# Reading a nanobody interface on Protein C10

## The starting design and how it sits

The target is Protein C10 from Simkania, and the binder is a nanobody of 113 residues. Measured data play no part here: every structure and every outcome below is computed.

Target sequence: MSELVQAQTEIFALLKQKEEQLSKIRASAEPLIEKWQKFLGVILPIQIMIIRKYGYAGNQKGLAEFNEKLVKEAQTNPELKKLNEDKWLYLFKTTFGLKEVKSISLEEAQKMTSEIADAMTSEEFLQKIDEVMSNIQEGSMLERRQRLLDVLLPVQMEVMERYGFPGEEGYVQAQRAMMDFFFDPVVIEAAQRAQDTIFKRAKLMG

Starting binder sequence: DVQLQASGGGSVQAGGSLRLSCVASQNIENMFDVGWYRQVPGSQRERVALIVRDFTLYAGSVEGRFTISRDNAKNSIYLQMNNLKPEDSAVYYCRASNSVVYWGQGTQVTVSS

Backbone model:
Amino acid sequence: MSELVQAQTEIFALLKQKEEQLSKIRASAEPLIEKWQKFLGVILPIQIMIIRKYGYAGNQKGLAEFNEKLVKEAQTNPELKKLNEDKWLYLFKTTFGLKEVKSISLEEAQKMTSEIADAMTSEEFLQKIDEVMSNIQEGSMLERRQRLLDVLLPVQMEVMERYGFPGEEGYVQAQRAMMDFFFDPVVIEAAQRAQDTIFKRAKLMG
Amino acid sequence: DVQLQASGGGSVQAGGSLRLSCVASQNIENMFDVGWYRQVPGSQRERVALIVRDFTLYAGSVEGRFTISRDNAKNSIYLQMNNLKPEDSAVYYCRASNSVVYWGQGTQVTVSS
Repeated sequence: MSELVQAQTEIFALLKQKEEQLSKIRASAEPLIEKWQKFLGVILPIQIMIIRKYGYAGNQKGLAEFNEKLVKEAQTNPELKKLNEDKWLYLFKTTFGLKEVKSISLEEAQKMTSEIADAMTSEEFLQKIDEVMSNIQEGSMLERRQRLLDVLLPVQMEVMERYGFPGEEGYVQAQRAMMDFFFDPVVIEAAQRAQDTIFKRAKLMG
Repeated sequence: DVQLQASGGGSVQAGGSLRLSCVASQNIENMFDVGWYRQVPGSQRERVALIVRDFTLYAGSVEGRFTISRDNAKNSIYLQMNNLKPEDSAVYYCRASNSVVYWGQGTQVTVSS
């Protein structure tokens, strides 16, 4: 049995123990986008705990390395591929009421991420950030972060829609699909460049 | 499933005004976004005006000239278009979204120089 099959089996078993918590997310009146954030708070600690047992760092870099090996081995390991697909379908049905899990190619992920980064860092949109932030005190980091995320969301979603991810369902699907590529240098560079630029503009960088 | 019916398009001279209306078949109060997009043949559909949560986004080319509004009691979305230019000629589509996106059938706006 592949170590990746063992790790995913353990992860899936622990996630099934969170079914009541995930079902409460589904049952809430919140938009799918807010449910996605709560969902991450449930699944990421479990994933990090298990990958540490298998020698990966207990952080985002270790999770990215684990996901890279998972994606690559699944291409030639049907058991691993099915296990991972079954896990995500279970999670999506239980947490969001979604019947399918969409994917994206590496090429499309690179293009989509780059287009999002370009849109977020355009001078026109940076001026919109300035406008929204003008009524918030500079030291109010939580409020500034929340407003920044609110302003950026429609920009992200317009690009995601062009890549086949429309609406709030599309947002959730795109976010999951991009998890497969957080190891890729092109994806990382685009995301980091955008974050650095918009956080500096919103005065969220020290 | 939400159906959107756009109306109010037509022909007008440059400098004129038109008011577009869109009636939804269901309540739009809880939609994630509502708004108007436009498309000329051979181009992608582009955002004109969008109400998202508590703020509004306009395309730069229409800011100051167009005003989006909504009337939740009438399940309606409006676009007041003033000082129209030939470049504003397009099919205008109303849109609403929640978990998925809903589009109206479109209404033609033609601005003569």

Residues are numbered sequentially along each chain. The binder sits mainly on helical target surface rich in acids, with prolines P154 and P166 among them. From CDR1, F32 packs on the target's I33, L153, M157 and E168. In the framework, Y37 and R47 both engage target E158. CDR2 places V52, F55 and L57 near target P154, while R53 pairs with target E34 and D150, and D54 with target R147. In CDR3, R95 forms a salt bridge with target E161, N98 and S99 hydrogen-bond backbone to backbone with the E168 stretch, and V101 packs on target P166.

Each mutant below is compared with the reference, the best design so far.

## CDR2 and CDR3 along D150, P154 and E168

Problem: Determine whether binding rises after A59->N/V101->S, replacements in CDR2 and CDR3.

Solution: No, predicted binding falls far below the reference, which stays. In the reference, V101 packs on target P166 and A59 has no steady partner. The mutant's modelled pose is too uncertain to read new contacts. The larger, polar N59 may fit poorly, but the pair hides each share.

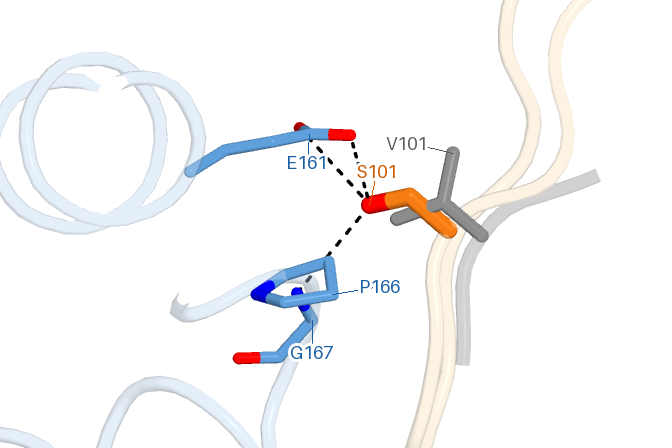
Close-up of V101->S in the binder, with the old side chain gray, the new one orange, and target residues E161, P166 and G167 blue. Each close-up shows one of several predicted models, with close polar atoms joined by dashes; the text goes by what most predictions agree on, which may be fewer bonds.

Problem: True or false: R53->A/T56->S, both in CDR2, strengthens binding to the target.

Solution: False; binding is predicted to get much weaker, and the reference is kept. R53 forms salt bridges with target E34 and D150, and the backbone of T56 hydrogen-bonds to target K128. No dependable placement emerges for the mutant. Alanine offers those acids no charge, a plausible cost, though T56->S is not ruled out.

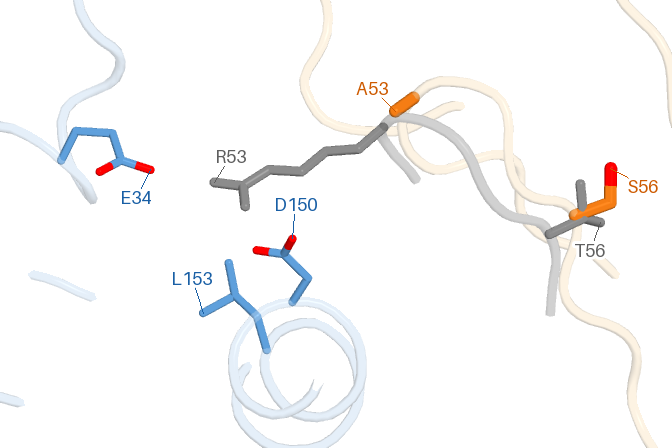
R53->A/T56->S laid onto the earlier design's pose, with target residues E34, D150 and L153.

Problem: Good or bad for binding: V52->G, in CDR2?

Solution: Bad, and by a wide margin in the prediction; the reference is unchanged. V52 packs on target P154. Glycine has no side chain to put there, which probably matters, and the model cannot place this mutant reliably.

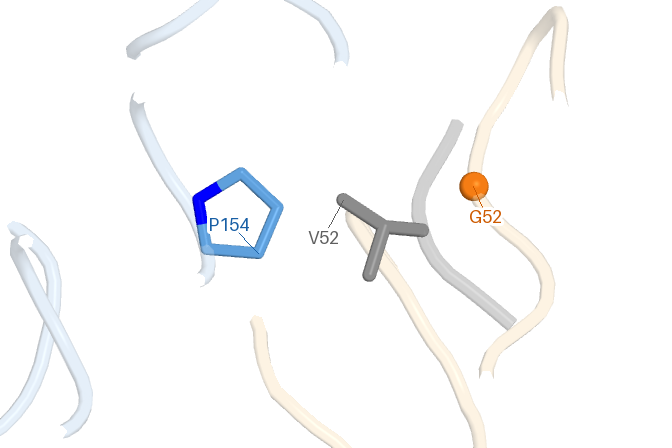
Close-up of V52->G beside target residue P154.

Problem: If you have time, could you check for me whether R53->S/N98->D, in CDR2 and CDR3, gives the target a stronger partner than the reference?

Solution: No, a far weaker one is expected, so the reference holds. R53 bridges to target E34 and D150; N98 shares a backbone-to-backbone hydrogen bond with target E168. The mutant's pose is left unresolved. Serine cannot supply arginine's positive charge, a likely loss, but N98->D changes at the same time.

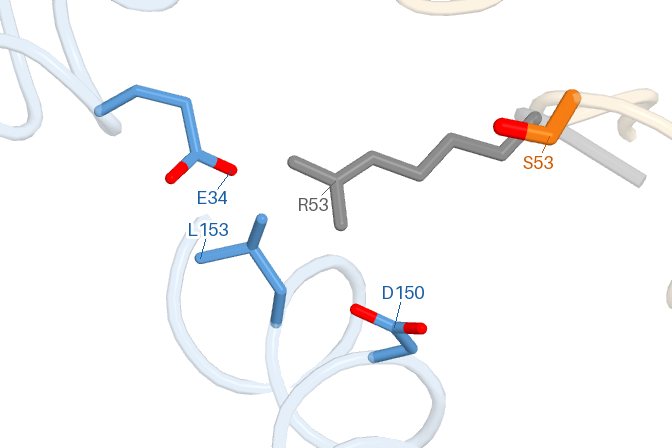
R53->S/N98->D laid onto the earlier design's pose, with target residues E34, D150 and L153.

Problem: Is the D54->N/S99->W mutant, changed in CDR2 and CDR3, a poorer binder of the target than the reference?

Solution: Yes, a much poorer binder by prediction, and it is set aside. D54 forms a salt bridge with target R147, and the S99 backbone hydrogen-bonds with the backbone of target E168 and E169. Neither new residue can be placed with confidence. Asparagine lacks the charge that pairs with R147, and tryptophan is far bulkier than serine; either could hurt.

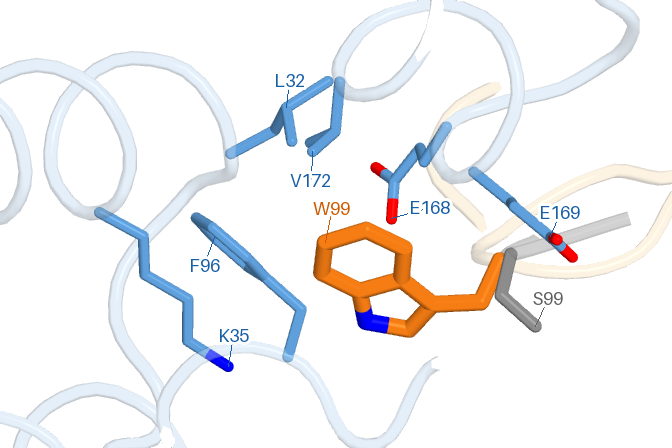
Close-up of S99->W, with target residues L32, K35, F96, E168, E169 and V172.

## CDR1, R95 and the P154 contact

Problem: Does F32->L/R95->M, in CDR1 and CDR3, strengthen or weaken the complex with the target?

Solution: It weakens it greatly, according to the model, and the reference remains. F32 packs on target I33, L153, M157 and E168, while R95 holds a salt bridge with target E161. The mutant has no trustworthy pose. Leucine loses the aromatic ring and methionine the positive charge, so either change may be to blame.

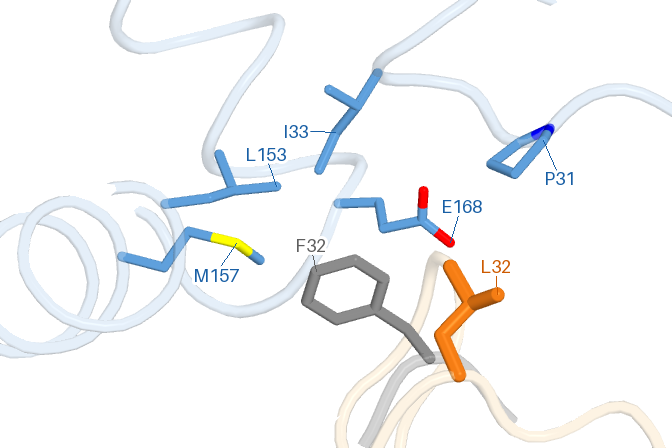
F32->L/R95->M laid onto the earlier design's pose, showing F32->L with target residues P31, I33, L153, M157 and E168.

Problem: Determine whether binding rises after V52->A, in CDR2.

Solution: Yes, it is predicted to rise, and this mutant becomes the reference. V52 packs on target P154, and so does A52. A small hydrophobic side chain seems to be enough here, whereas glycine offers none.

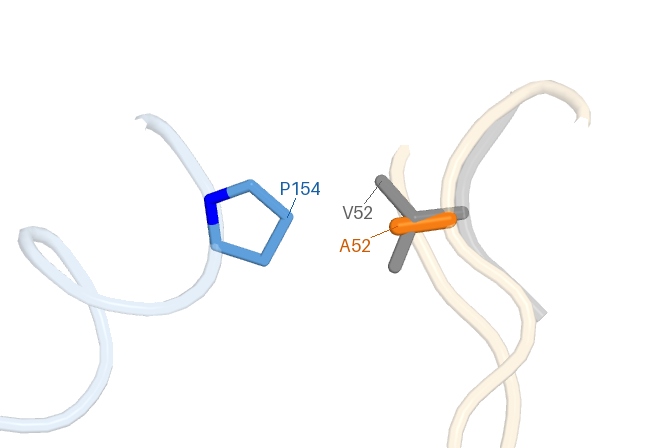
Close-up of V52->A beside target residue P154.

## The S99 stretch, the tip of CDR2 and P166

Problem: True or false: S99->G, in CDR3, strengthens binding to the target.

Solution: False; predicted binding gets far weaker, and the reference stands. S99 pairs through its backbone with the backbone of target E168 and E169. Glycine could in principle make the same bonds, but its greater flexibility may hold them less well. The mutant's own pose is too unsure to tell.

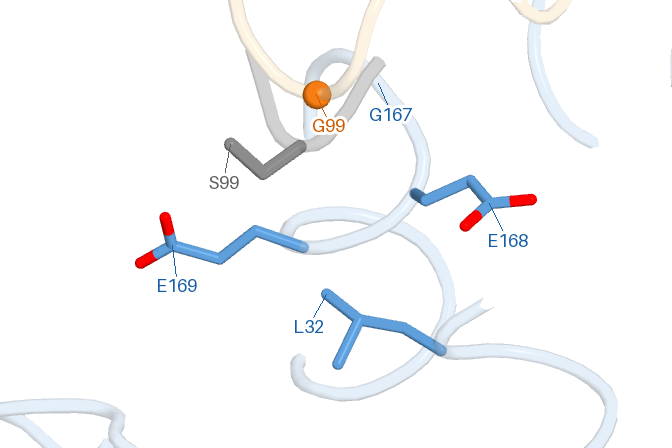
Close-up of S99->G, with target residues L32, G167, E168 and E169.

Problem: Good or bad for binding: L57->A/S99->V, in CDR2 and CDR3?

Solution: Bad, with a large predicted drop, so nothing is carried forward. L57 packs on target K128 and P154, and S99 makes its backbone pairing with target E168 and E169. Modelling finds no settled arrangement for the mutant. Alanine is smaller than leucine and may cover less of the target, but the effect of S99->V is not separated.

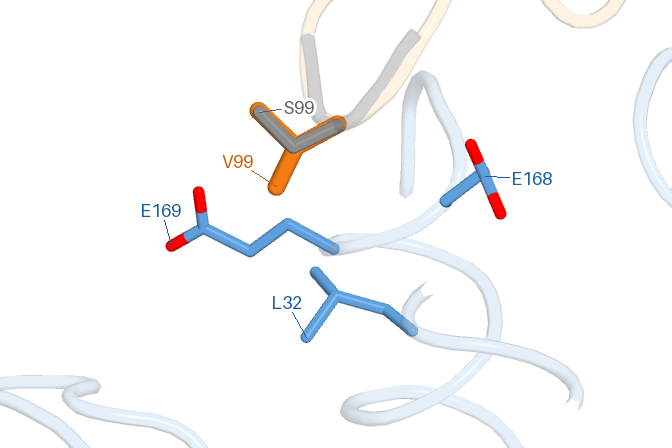
L57->A/S99->V laid onto the earlier design's pose, showing S99->V with target residues L32, E168 and E169.

Problem: If you have time, could you check for me whether V101->I, in CDR3, gives the target a stronger partner than the reference?

Solution: No, a much weaker one is predicted, and the reference stays. V101 packs on target P166; I101 keeps that contact and adds target E161 and G167. The contacts do not explain the drop: more touching does not mean a better rank.

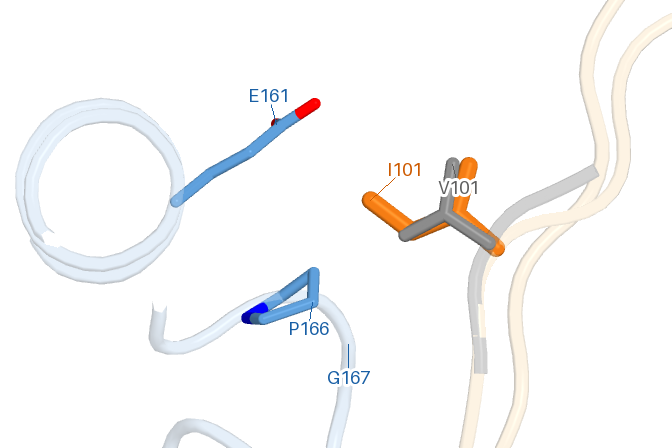
Close-up of V101->I, with target residues E161, P166 and G167.

Problem: Is the D54->E/F55->G mutant, with two neighbouring CDR2 replacements, a poorer binder of the target than the reference?

Solution: Yes, far poorer in the prediction, and it is dropped. D54 bridges to target R147, and F55 now packs on target V132, R147, D150 and V151. The mutant yields no reliable pose. Glutamate keeps the negative charge, but G55 has no side chain to pack, a possible cause that this pair cannot prove.

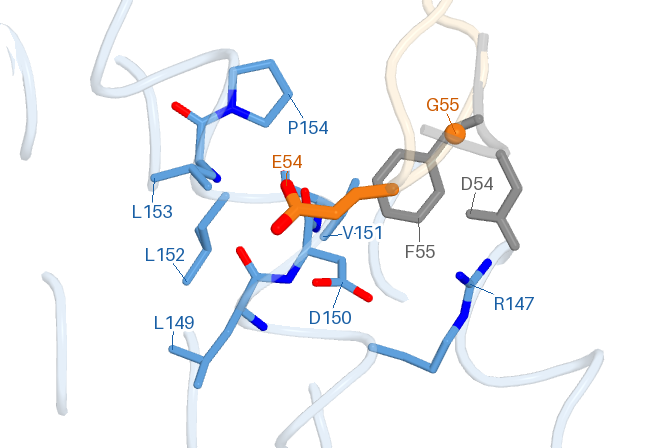
D54->E/F55->G laid onto the earlier design's pose, with target residues R147, L149, D150, V151, L152, L153 and P154.

Problem: Does L57->P/S99->Y, in CDR2 and CDR3, strengthen or weaken the complex with the target?

Solution: It weakens it severely, the model suggests, leaving the reference in place. L57 packs on target K128 and P154; S99 pairs backbone to backbone with target E168 and E169. What replaces these contacts cannot be read with confidence. Tyrosine is much bulkier than serine and may crowd the site, though L57->P could equally contribute.

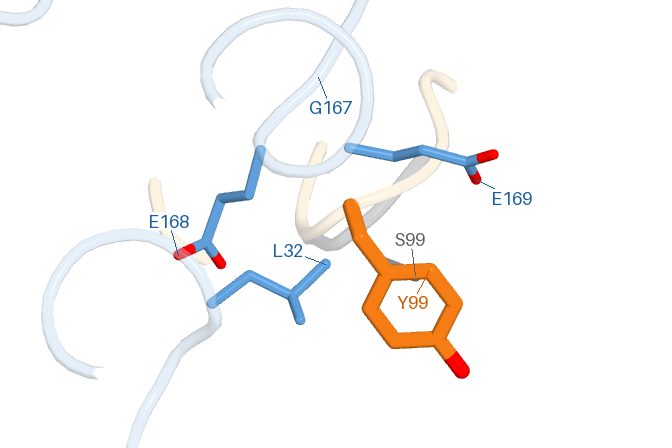
L57->P/S99->Y laid onto the earlier design's pose, showing S99->Y with target residues L32, G167, E168 and E169.

Problem: Determine whether binding rises after F55->V/T56->Y, in CDR2.

Solution: Yes, predicted binding rises, and the mutant becomes the reference. F55 packs on target V132, R147, D150 and V151; V55 keeps only D150 and V151. The backbone hydrogen bond from position 56 to target K128 survives. R53 gains packing on target D150 and L153, while Y37 loses its hydrogen bond to target E158. The smaller V55 may give R53 room, but the two replacements are not separated.

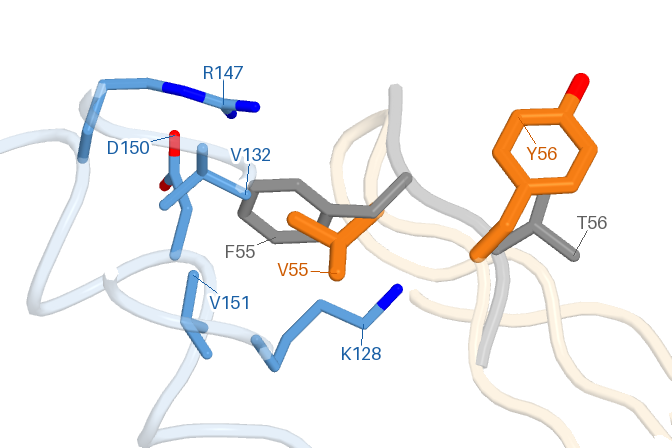
Close-up of F55->V/T56->Y, with target residues K128, V132, R147, D150 and V151.

## The end of CDR3 and its neighbours

Problem: True or false: V100->K/V101->S, in CDR3, strengthens binding to the target.

Solution: True, binding is predicted to improve, and this mutant is the new reference. V101 packs on target P166; S101 still does, and adds a hydrogen bond to target E161. Position 100 makes only marginal contact with target G167 and E169 before and after. Y37 regains its hydrogen bond to target E158 and L50 packs on target P154, while R53 loses its packing on target D150 and L153. Serine's polarity probably suits E161, but K100 may also help.

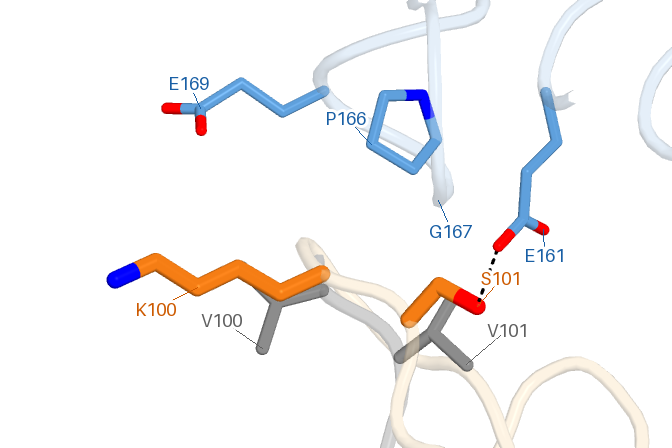
Close-up of V100->K/V101->S, with target residues E161, P166, G167 and E169.

Problem: Good or bad for binding: L50->H/N98->K, in CDR2 and CDR3?

Solution: Bad, and strongly so by prediction; the reference is retained. L50 packs on target P154, and N98 pairs backbone to backbone with target E168. The mutant's pose stays ambiguous. Histidine is more polar than leucine and may suit the proline less, yet N98->K is just as open to suspicion.

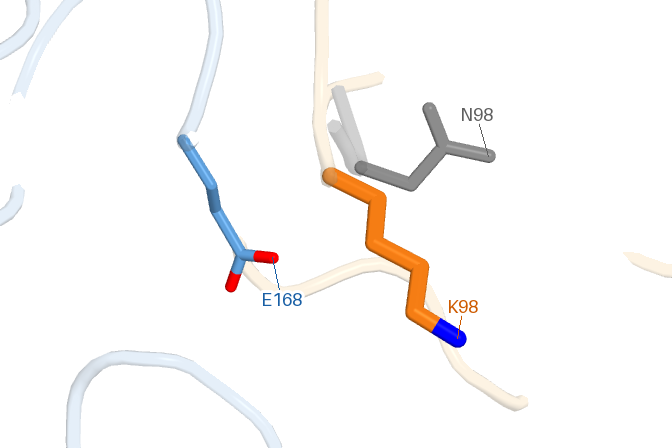
L50->H/N98->K laid onto the earlier design's pose, showing N98->K with target residue E168.

Problem: If you have time, could you check for me whether R53->H/S99->T, in CDR2 and CDR3, gives the target a stronger partner than the reference?

Solution: No, a far weaker one is modelled, and the reference keeps its place. R53 forms a salt bridge with target D150, and S99 keeps its backbone pairing with target E168 and E169. The mutant's contacts cannot be trusted. Histidine is shorter and less reliably charged than arginine, a possible reason, with S99->T a second suspect.

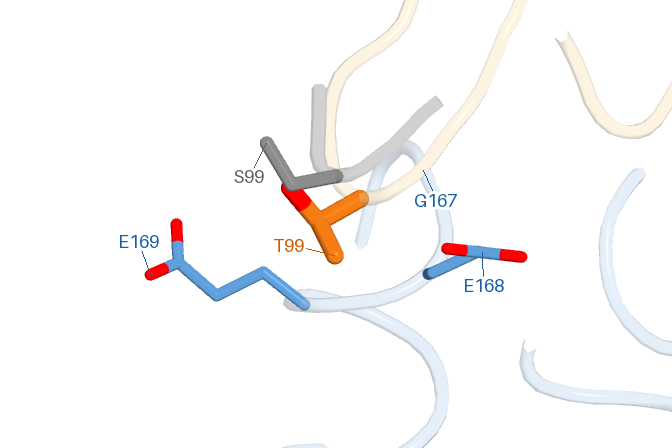
R53->H/S99->T laid onto the earlier design's pose, showing S99->T with target residues G167, E168 and E169.

Problem: Is the R53->T/S101->F mutant, changed in CDR2 and CDR3, a poorer binder of the target than the reference?

Solution: Yes, a much poorer binder is expected, and the reference is untouched. R53 bridges to target D150; S101 hydrogen-bonds to target E161 and packs on target P166. The model commits to no pose. Threonine has no charge for D150 and phenylalanine cannot hydrogen-bond through its side chain, so both losses are plausible.

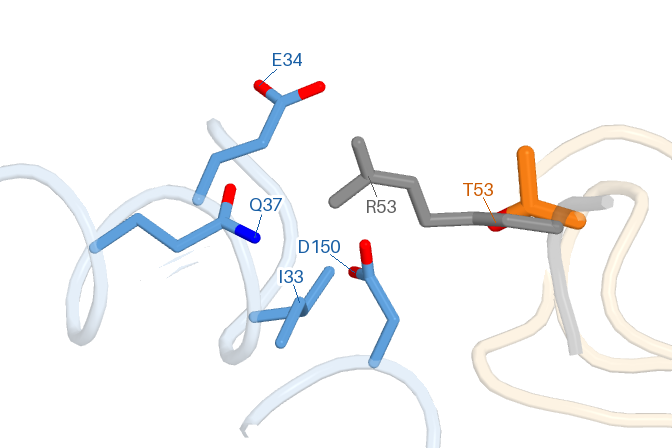
R53->T/S101->F laid onto the earlier design's pose, showing R53->T with target residues I33, E34, Q37 and D150.

Problem: Does S99->N, in CDR3, strengthen or weaken the complex with the target?

Solution: It does neither; predicted binding is about the same, and the reference is kept. N99 retains the backbone hydrogen bonds with target E168 and E169. Asparagine, also polar and fairly small, appears compatible with that pairing.

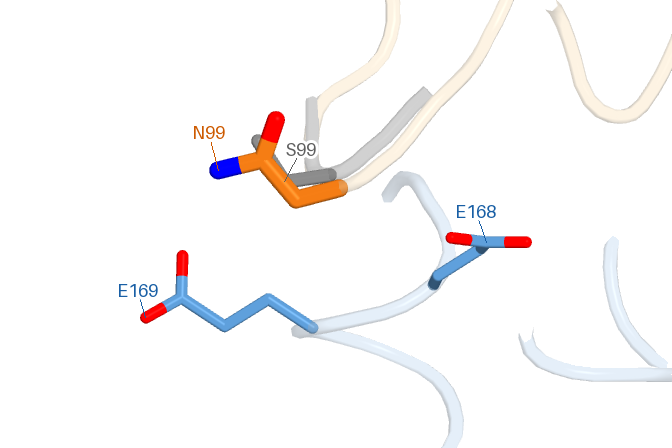
Close-up of S99->N, with target residues E168 and E169.

The best design overall is therefore the V100->K/V101->S mutant, which also carries V52->A and F55->V/T56->Y. It is predicted to be far better than the start.

Final binder sequence: DVQLQASGGGSVQAGGSLRLSCVASQNIENMFDVGWYRQVPGSQRERVALIARDVYLYAGSVEGRFTISRDNAKNSIYLQMNNLKPEDSAVYYCRASNSKSYWGQGTQVTVSS

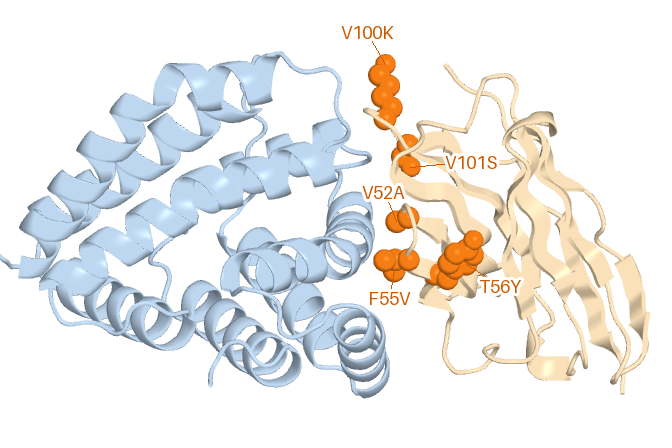
The whole final complex, target pale blue and binder pale orange, with the side chains that differ from the start as orange spheres.

## What this target wants from a binder

The predictions favor positive charge opposite the target's acids. R53 faces D150, R47 faces E158 and R95 faces E161. Alanine, serine, histidine and threonine at 53 all coincide with large losses, though always beside a second replacement; R95->M is likewise tested only in a pair, and R47 not at all. D54 answers target R147, and neither asparagine nor glutamate does well there, again only in pairs.

Near target P154, position 52 favors a small hydrophobic side chain: alanine beats valine, and glycine fails alone. L50 and L57 are best left as leucine on present evidence, as is F32 as phenylalanine, though none is tested singly. Position 55 accepts valine alongside Y56.

At 99, keep serine or asparagine. Glycine fails alone; tryptophan, valine, tyrosine and threonine fail in company. N98 is best kept too, with the same doubt. At 101, serine works beside K100 but not beside N59, and isoleucine fails alone despite its added contacts. Avoid judging a replacement by contact count.